Editing a minibinder against ZapA

The target is cell division protein ZapA from an Oscillospiraceae bacterium.

Target sequence: MEKNKVKVLINGAEYTLVSAEPAEYVQRVAIRVDRKLSEIKSENPQLTNVMAAMLTAINFSDEYIKLEDSSNNLRKQVAAYAKNESKLSAALDERTLRVKELESQVQELKIELARISGKNTGTGYRK

Starting minibinder: SSSWRIFLSPSQRRIVRRAFRFLRRLGIDVAHNAPAKIALAALASDGGDEEEVDLDELASDDD

Structure prediction before any mutation:
């Protein structure tokens, strides 16, 4: 896979990143890093650049952990829905078969009723 | 799954390696977090002769 060299600006300094991602995406990542670093430095102006970068990395790690937990919870939810859908599908099939059985029974009773009525009608034929 | 690489001077590399080691000792995992690794790598400004460095290797370095 081709790798791209992308020049980015972070904390007022230029860096060259190499990634297989499109240059546009690499720039978006760099902008996100720069924004977070600026926020951290603004909130903690006493920090050295090294400490600010470490705290920035810690914040991204926190975001990642929270997103990972949310993703796992969603994955569990999807699995539960899939299981419930399978149960409902099986129940629908069972009820569909029962409806067909009952419809058959009704048809058989209609035929028998017609036979009894015709039998009575036939014996009463005299004029 | 892309690996990220960055051009750093030897002095920059040493600083960044130390920062990753420090976070690893604290139990802070940035292995799957490109923005976090890039933030740490963007620390030093001293210029010098830069070389291409694998951020995944620095983040997982055992020494």
């Amino acid at each position: 896979m081709e790798k791209n060299k992308v020049k980015v600006l972070i904390n007022g300094a230029e860096y060259t990143l190499v990634s297989a991602e499109p240059a546009e995406y690499v720039q978006r990542v760099a902008i996100r890093v720069d924004r977070k670093l600026s926020e951290i430095k603004s909130e903690n102006p006493q920090l050295t650049n090294v400490m600010a970068a470490m705290l920035t990395a810690i914040n991204f790690s926190d975001e990642y952990i929270k997103l990972e937990d949310s993703s796992n919870n969603l994955r569990k939810q999807v699995a539960a829905y899939a299981k419930n859908e399978s149960k409902l599908s099986a129940a629908l099939d069972e009820r569909t078969l029962r409806v067909k059985e009952l419809e058959s029974q009704v048809q058989e009773l209609k035929i028998e009723l017609a036979r009894i009525s015709g039998k009575n009608t036939g014996t009463g034929y005299r004029k | 799954s892309s690996s990220w690489r960055i051009f750093l001077s030897p002095s920059q590399r040493r600083i960044v390696r130390r920062a990753f080691r420090f976070l690893r000792r604290l139990g802070i995992d940035v292995a799957h977090n490109a923005p976090a690794k890039i933030a740490l790598a963007a620390l030093a400004s001293d210029g010098g002769d830069e070389e291409e460095v694998d951020l995944d290797e620095l983040a997982s370095d055992d020494d």

Every structure here, and every verdict on whether an edit strengthens, weakens or preserves binding, is computed rather than measured.

1. Would you expect Leu55Phe in the binder to destabilise the complex? Yes, it is likely destabilised, so the starting design remains the incumbent, our best so far. Leu55 lies in the binder's third helix and makes no lasting contact with ZapA. Yet with a larger, aromatic side chain there, the binder can no longer be placed reliably on the target. The contacts do not explain why.

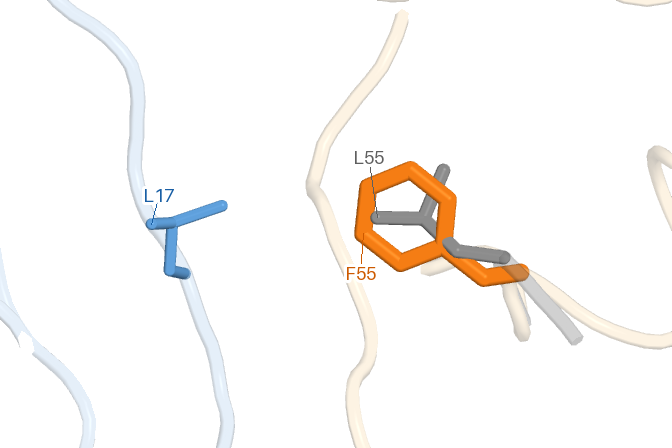
Leu55Phe with ZapA's Leu17, showing the old side chain in gray, the new one in orange and the target residue in blue. Throughout, dashed lines are the polar contacts of just the one model drawn; only those that persist from model to model count as bonds in the text.

2. True or false: Leu23Met/Ala39Glu makes this a weaker binder? True, predicted binding is far weaker, and both edits are dropped. Leu23 in the binder's first helix rests against ZapA's Ile58, while Ala39 in the second helix meets ZapA's Thr56. The variant has no dependable bound arrangement. Forcing a charged glutamate into a space suited to a methyl group is a plausible cause, though the more flexible methionine could contribute.

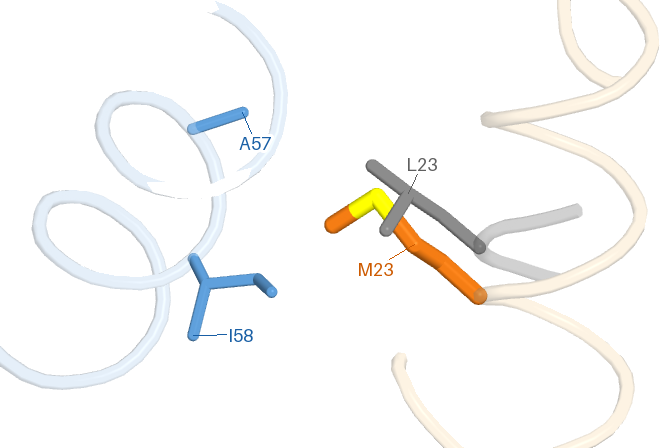
Leu23Met, overlaid on the earlier design's pose, with ZapA's Ala57 and Ile58.

3. Rate Arg5Ala/His32Lys: helps, hurts, or neutral? It helps predicted binding, and the variant becomes the incumbent. Position 5, in the binder's first strand, touches ZapA's Val18 and forms a backbone-to-backbone hydrogen bond with it. Alanine keeps both interactions, which makes sense because strands pair through their main chains. Loop position 32 only grazes ZapA's Tyr64, whether histidine or lysine. Elsewhere, the backbone of binder Ala44 gains a hydrogen bond to ZapA's Tyr15. That may help, but neither edit can claim the gain alone.

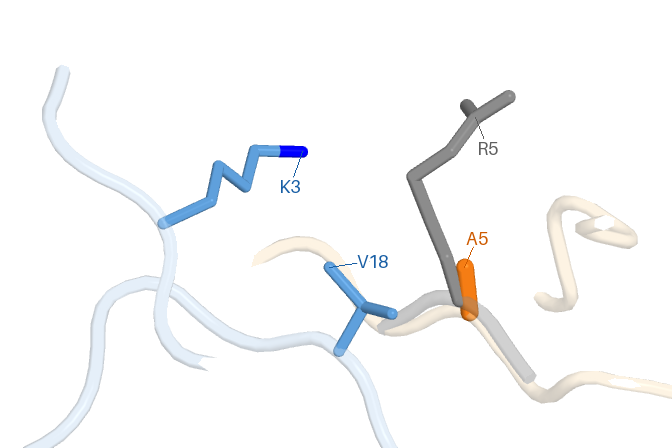
Arg5Ala with ZapA's Lys3 and Val18.

4. If we make Ile6Leu/Pro35Ile, do we lose affinity? Yes, predicted affinity falls sharply, and the incumbent stays. The binder's strand residue Ile6 lies against ZapA's Tyr15 and Leu17, and Pro35, near the start of the second helix, sits on ZapA's Phe60. After the edits, no convincing fit emerges. Isoleucine favours strands more than leucine does, and proline often suits the first turn of a helix, so either swap may disturb the local shape.

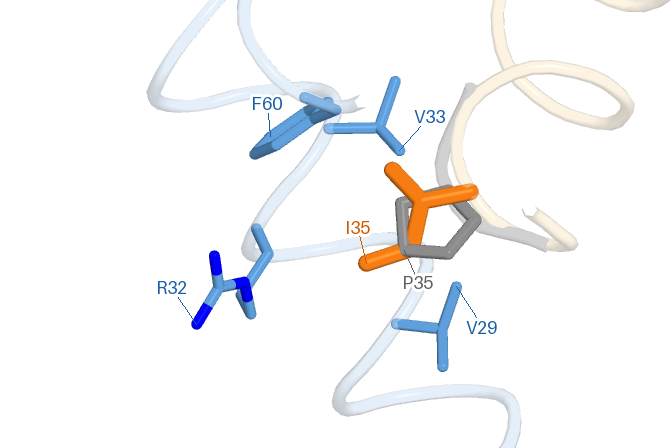
Pro35Ile with ZapA's Val29, Arg32, Val33 and Phe60.

5. Would you expect Leu43Arg to destabilise the complex? Yes, it is likely destabilised by a wide margin, and the edit is discarded. Leu43, in the loop after the binder's second helix, makes a hydrophobic contact with ZapA's Val50. With arginine there, the binder's placement becomes uncertain. This step isolates one edit, and it suggests that a long, charged side chain is a poor match for that nonpolar spot.

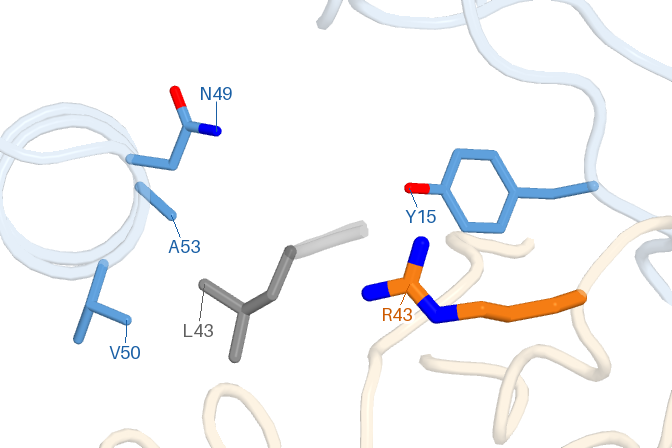
Leu43Arg, overlaid on the earlier design's pose, with ZapA's Tyr15, Asn49, Val50 and Ala53.

6. True or false: Ile15Gln/Ala34Leu weakens binding? False, it is predicted to strengthen it, and both edits join the incumbent. Position 15 in the binder's first helix only brushes ZapA's Val50, before and after turning polar. In the second helix, Ala34 has no lasting contact, while the longer leucine just reaches ZapA's Val29. More happens elsewhere: binder Trp4 gains a hydrogen bond to ZapA's Ser19 and contact with its Glu21, and the backbone of binder Ala42 hydrogen-bonds to ZapA's Tyr15. Meanwhile, binder Ser2 loses its hydrogen bond to that same Glu21, and binder Ile38 leaves ZapA's Leu17. The benefit may come from a subtle resettling of the interface.

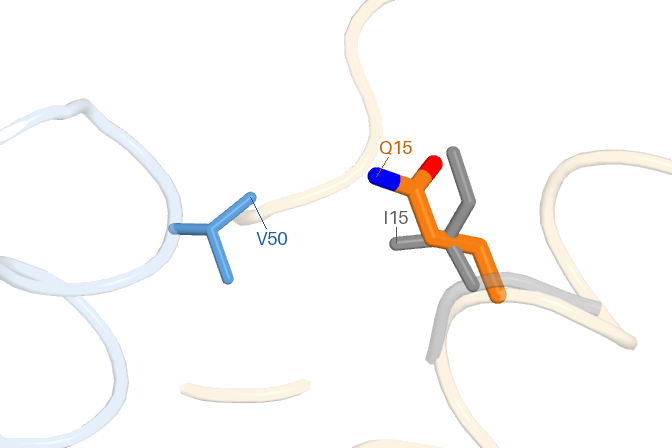
Ile15Gln with ZapA's Val50.

7. Rate Glu57Asp: helps, hurts, or neutral? Neutral, with predicted binding about the same, so the incumbent keeps its glutamate. Neither side chain engages ZapA consistently from this position in the binder's third helix. Shortening it by one carbon while preserving the charge probably changes little that the target can feel.

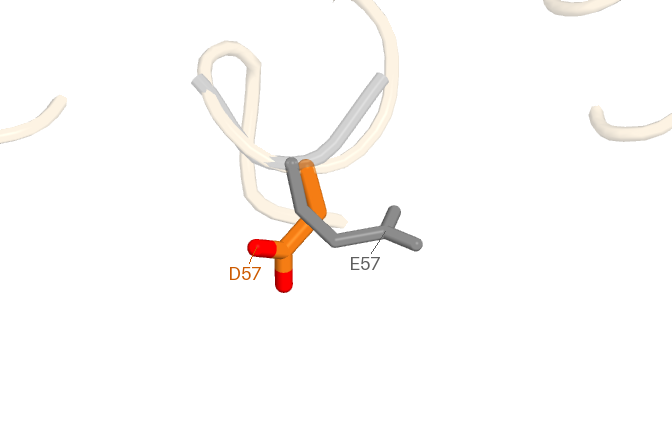
Glu57Asp, with no ZapA residue near enough to be drawn.

8. If we make Phe7Leu/Leu40His, do we lose affinity? Yes, computed affinity drops steeply, and neither edit is kept. The binder's strand residue Phe7 lies across ZapA's Lys5, Thr16 and Val18, sharing a backbone hydrogen bond with Thr16. Leu40 in the second helix covers ZapA's Met54 and Ala57. The variant cannot be positioned with confidence. It loses a broad ring at one site and puts a polar ring against a greasy surface at the other, and either could be costly.

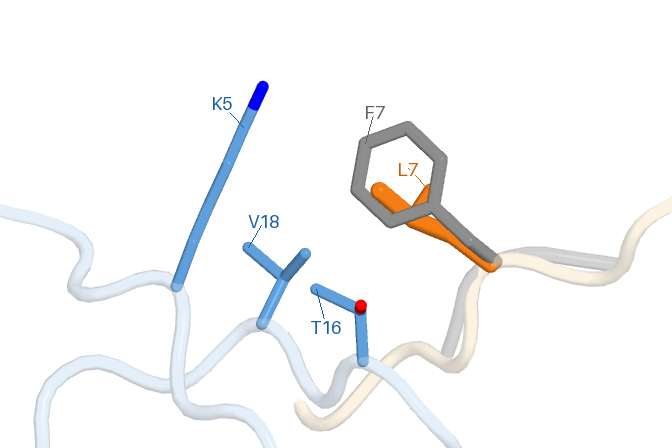
Phe7Leu with ZapA's Lys5, Thr16 and Val18.

9. Would you expect Ile28Phe/Ala42Met to destabilise the complex? Yes, the prediction is a much less stable complex, so the incumbent holds. The binder's loop residue Ile28 leans on ZapA's Ile58. Ala42, at the end of the second helix, nestles against ZapA's Ile10 and Tyr15, its backbone hydrogen-bonded to the tyrosine. Both replacements are bulkier, and no clear binding mode remains, perhaps because one or both crowd surfaces that already fit closely.

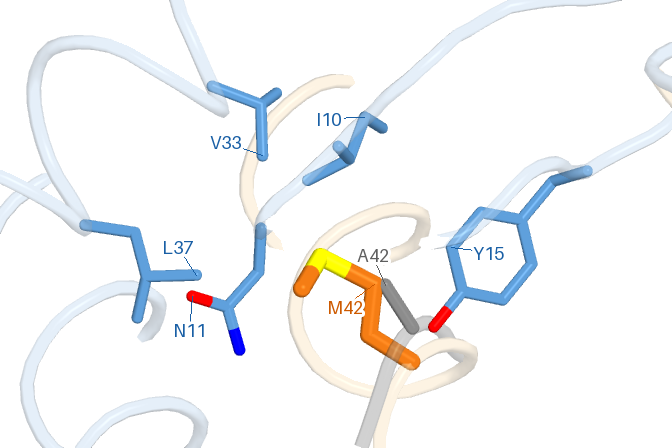
Ala42Met with ZapA's Ile10, Asn11, Tyr15, Val33 and Leu37.

10. True or false: Phe7Leu/Ile38Met makes a weaker binder? True, modelled binding weakens, and the pair is set aside. Leucine at strand position 7 retains the contact and backbone hydrogen bond with ZapA's Thr16 but gives up its Lys5 and Val18. In the binder's second helix, Ile38 touches only ZapA's Val33, whereas methionine also reaches the target's Ile10, Leu17, Val29 and Ala30. Binder Ser2 regains its hydrogen bond to ZapA's Glu21 and binder Leu34 settles against ZapA's Val29, but binder Ala5 and Leu23 lose ZapA's Val18 and Met54, respectively. The added contacts apparently fail to compensate, though the edits' separate effects are unknown.

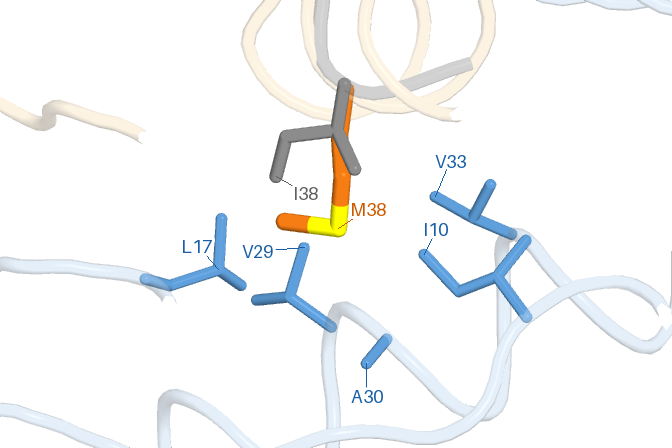
Ile38Met with ZapA's Ile10, Leu17, Val29, Ala30 and Val33.

11. Rate Phe7Leu/Leu23Tyr: helps, hurts, or neutral? It hurts predicted binding badly, leaving the incumbent in place. There, binder Phe7 spans ZapA's Lys5, Thr16 and Val18, and Leu23 in the first helix fits against ZapA's Met54 and Ile58. The variant finds no trustworthy fit. Since Phe7Leu still allows a defined interface in step 10, suspicion falls on the larger, more polar tyrosine, although the combination could be responsible.

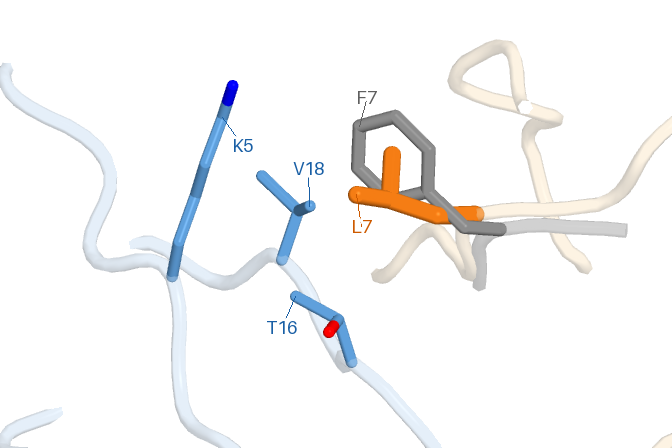
Phe7Leu with ZapA's Lys5, Thr16 and Val18.

12. If we make Leu43Arg on the present incumbent, do we lose affinity? Yes, expected affinity again plunges, and the edit is rejected. The binder's loop leucine now contacts both Val50 and Ala53 of ZapA, and arginine once more leaves the bound arrangement unresolved. The same result in two backgrounds supports the idea that this patch prefers a moderately sized hydrocarbon side chain.

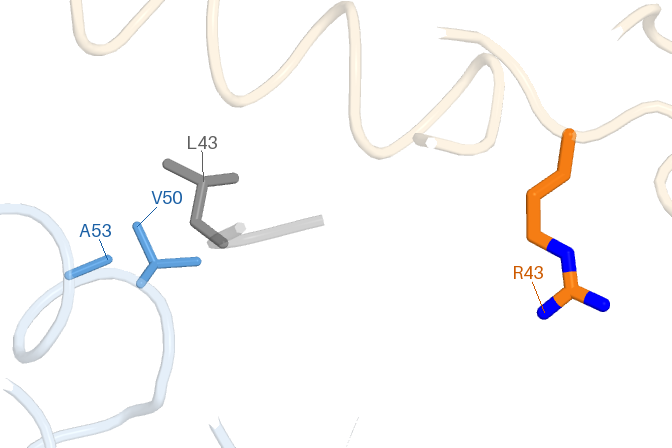
Leu43Arg, overlaid on the earlier design's pose, with ZapA's Val50 and Ala53.

13. Would you expect Leu40Pro/Ala42Met to destabilise the complex? Yes, it is likely to be severely destabilised, and the incumbent stands. Both edits fall in the binder's second helix, where Leu40 meets ZapA's Met54 and Ala57, and Ala42 meets ZapA's Ile10 and Tyr15. The variant cannot be reliably seated. Proline lacks the backbone hydrogen needed this far into a helix and may distort it, while methionine may again be too large.

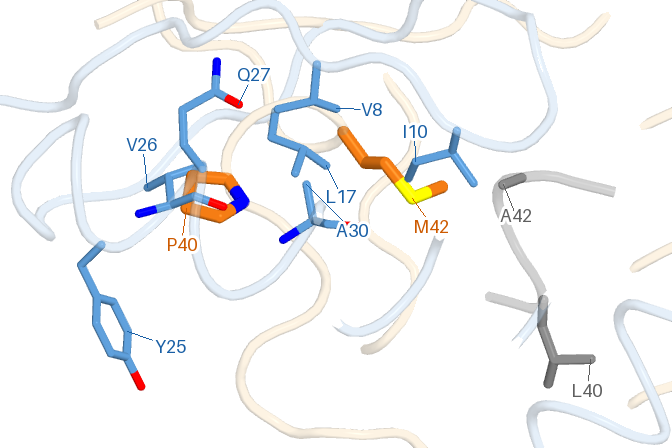
Leu40Pro/Ala42Met, overlaid on the earlier design's pose, with ZapA's Val8, Ile10, Leu17, Tyr25, Val26, Gln27 and Ala30.

14. True or false: Leu40Asn/Ala42Gln weakens binding? True, computed binding is much weaker, and neither edit carries forward. The same two helix positions now offer polar amides where leucine covers ZapA's Met54 and Ala57 and alanine abuts its Ile10 and Tyr15. No well-defined complex results. Burying amides without hydrogen-bond partners is costly, which may explain the loss, and glutamine also adds bulk.

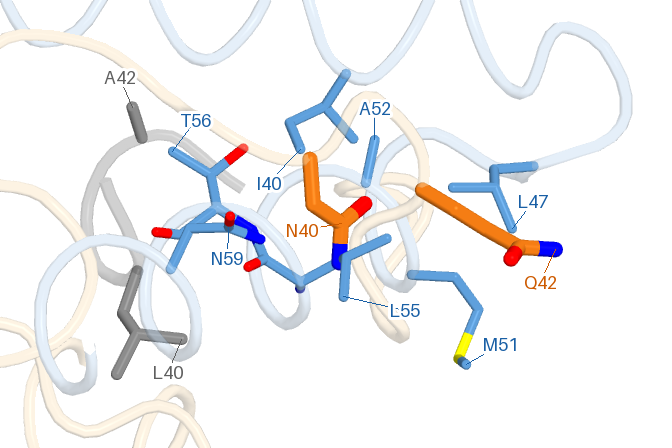
Leu40Asn/Ala42Gln, overlaid on the earlier design's pose, with ZapA's Ile40, Leu47, Met51, Ala52, Leu55, Thr56 and Asn59.

15. Rate Trp4Phe/Leu43Tyr: helps, hurts, or neutral? It hurts greatly in the prediction, so the incumbent is unchanged. Trp4, in the loop before the binder's first strand, touches ZapA's Leu17, Ser19, Glu21, Tyr25, Val26 and Val29. Phenylalanine, smaller and without a ring nitrogen, loses the target's Leu17 and Val29 and the hydrogen bond to its Ser19. Tyrosine at binder position 43 keeps ZapA's Val50 but loses its Ala53. Binder Ala19 picks up ZapA's Met54, while binder Ser3 loses a hydrogen bond to ZapA's Lys3. Poorer packing at either edited site could contribute.

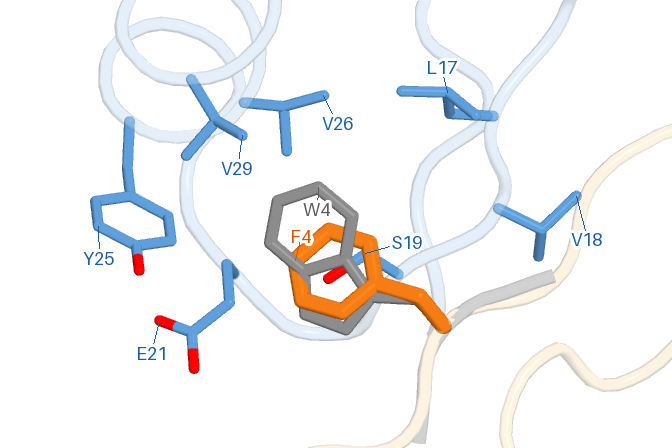
Trp4Phe with ZapA's Leu17, Val18, Ser19, Glu21, Tyr25, Val26 and Val29.

16. If we make Ser45Lys, do we lose affinity? No, we are predicted to gain it, and this variant becomes the incumbent. Serine in this binder loop has no regular partner on ZapA. Lysine lies against the target's Ala13 and Tyr15 and hydrogen-bonds to the backbone of its Glu14. Its long carbon chain and terminal amine plausibly suit that mix of packing and polar contact. The gain comes despite two lost hydrogen bonds, from binder Ser3 to ZapA's Lys3 and from binder Ala44's backbone to ZapA's Tyr15.

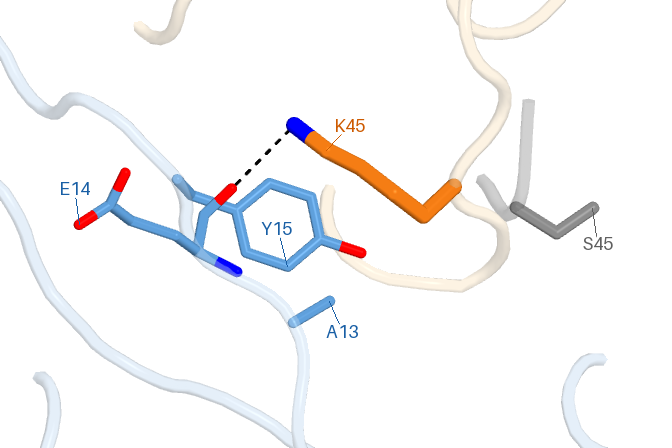
Ser45Lys with ZapA's Ala13, Glu14 and Tyr15.

The best design overall carries Arg5Ala/Ile15Gln/His32Lys/Ala34Leu/Ser45Lys. It is predicted to bind far better than the start, and its interface is modelled with confidence.

Final sequence: SSSWAIFLSPSQRRQVRRAFRFLRRLGIDVAKNLPAKIALAALAKDGGDEEEVDLDELASDDD

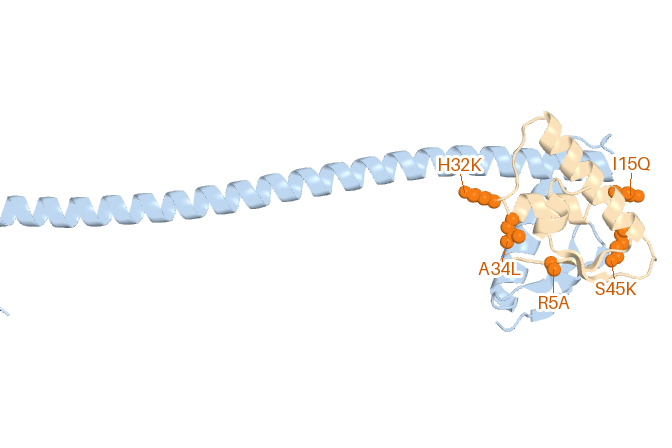
The final complex, with ZapA in pale blue, the binder in pale orange and the side chains that differ from the start as orange spheres.

The predictions favour a binder that pairs a strand with ZapA's Thr16 and Val18 and covers the neighbouring helices with nonpolar side chains. Along that binder strand and just before it, they favour tryptophan at 4, isoleucine at 6 and phenylalanine at 7, while alanine suffices at 5. Binder Phe22, Leu23, Ile28, Leu40 and Leu43 cover ZapA's helical face from Val50 to Ile58, and binder Asn33 and Pro35 meet its Phe60. Small alanines at binder positions 36, 39 and 42 appear to allow a close approach, and lysine at 45 extends the interface to ZapA's Ala13 and Glu14.

Among interface edits, the predictions argue most directly against arginine at binder position 43. Paired edits also suggest avoiding charge at 39, polar residues or proline at 40, extra bulk at 23, 28 and 42, and smaller side chains at 4 and 7, though none of those effects is isolated.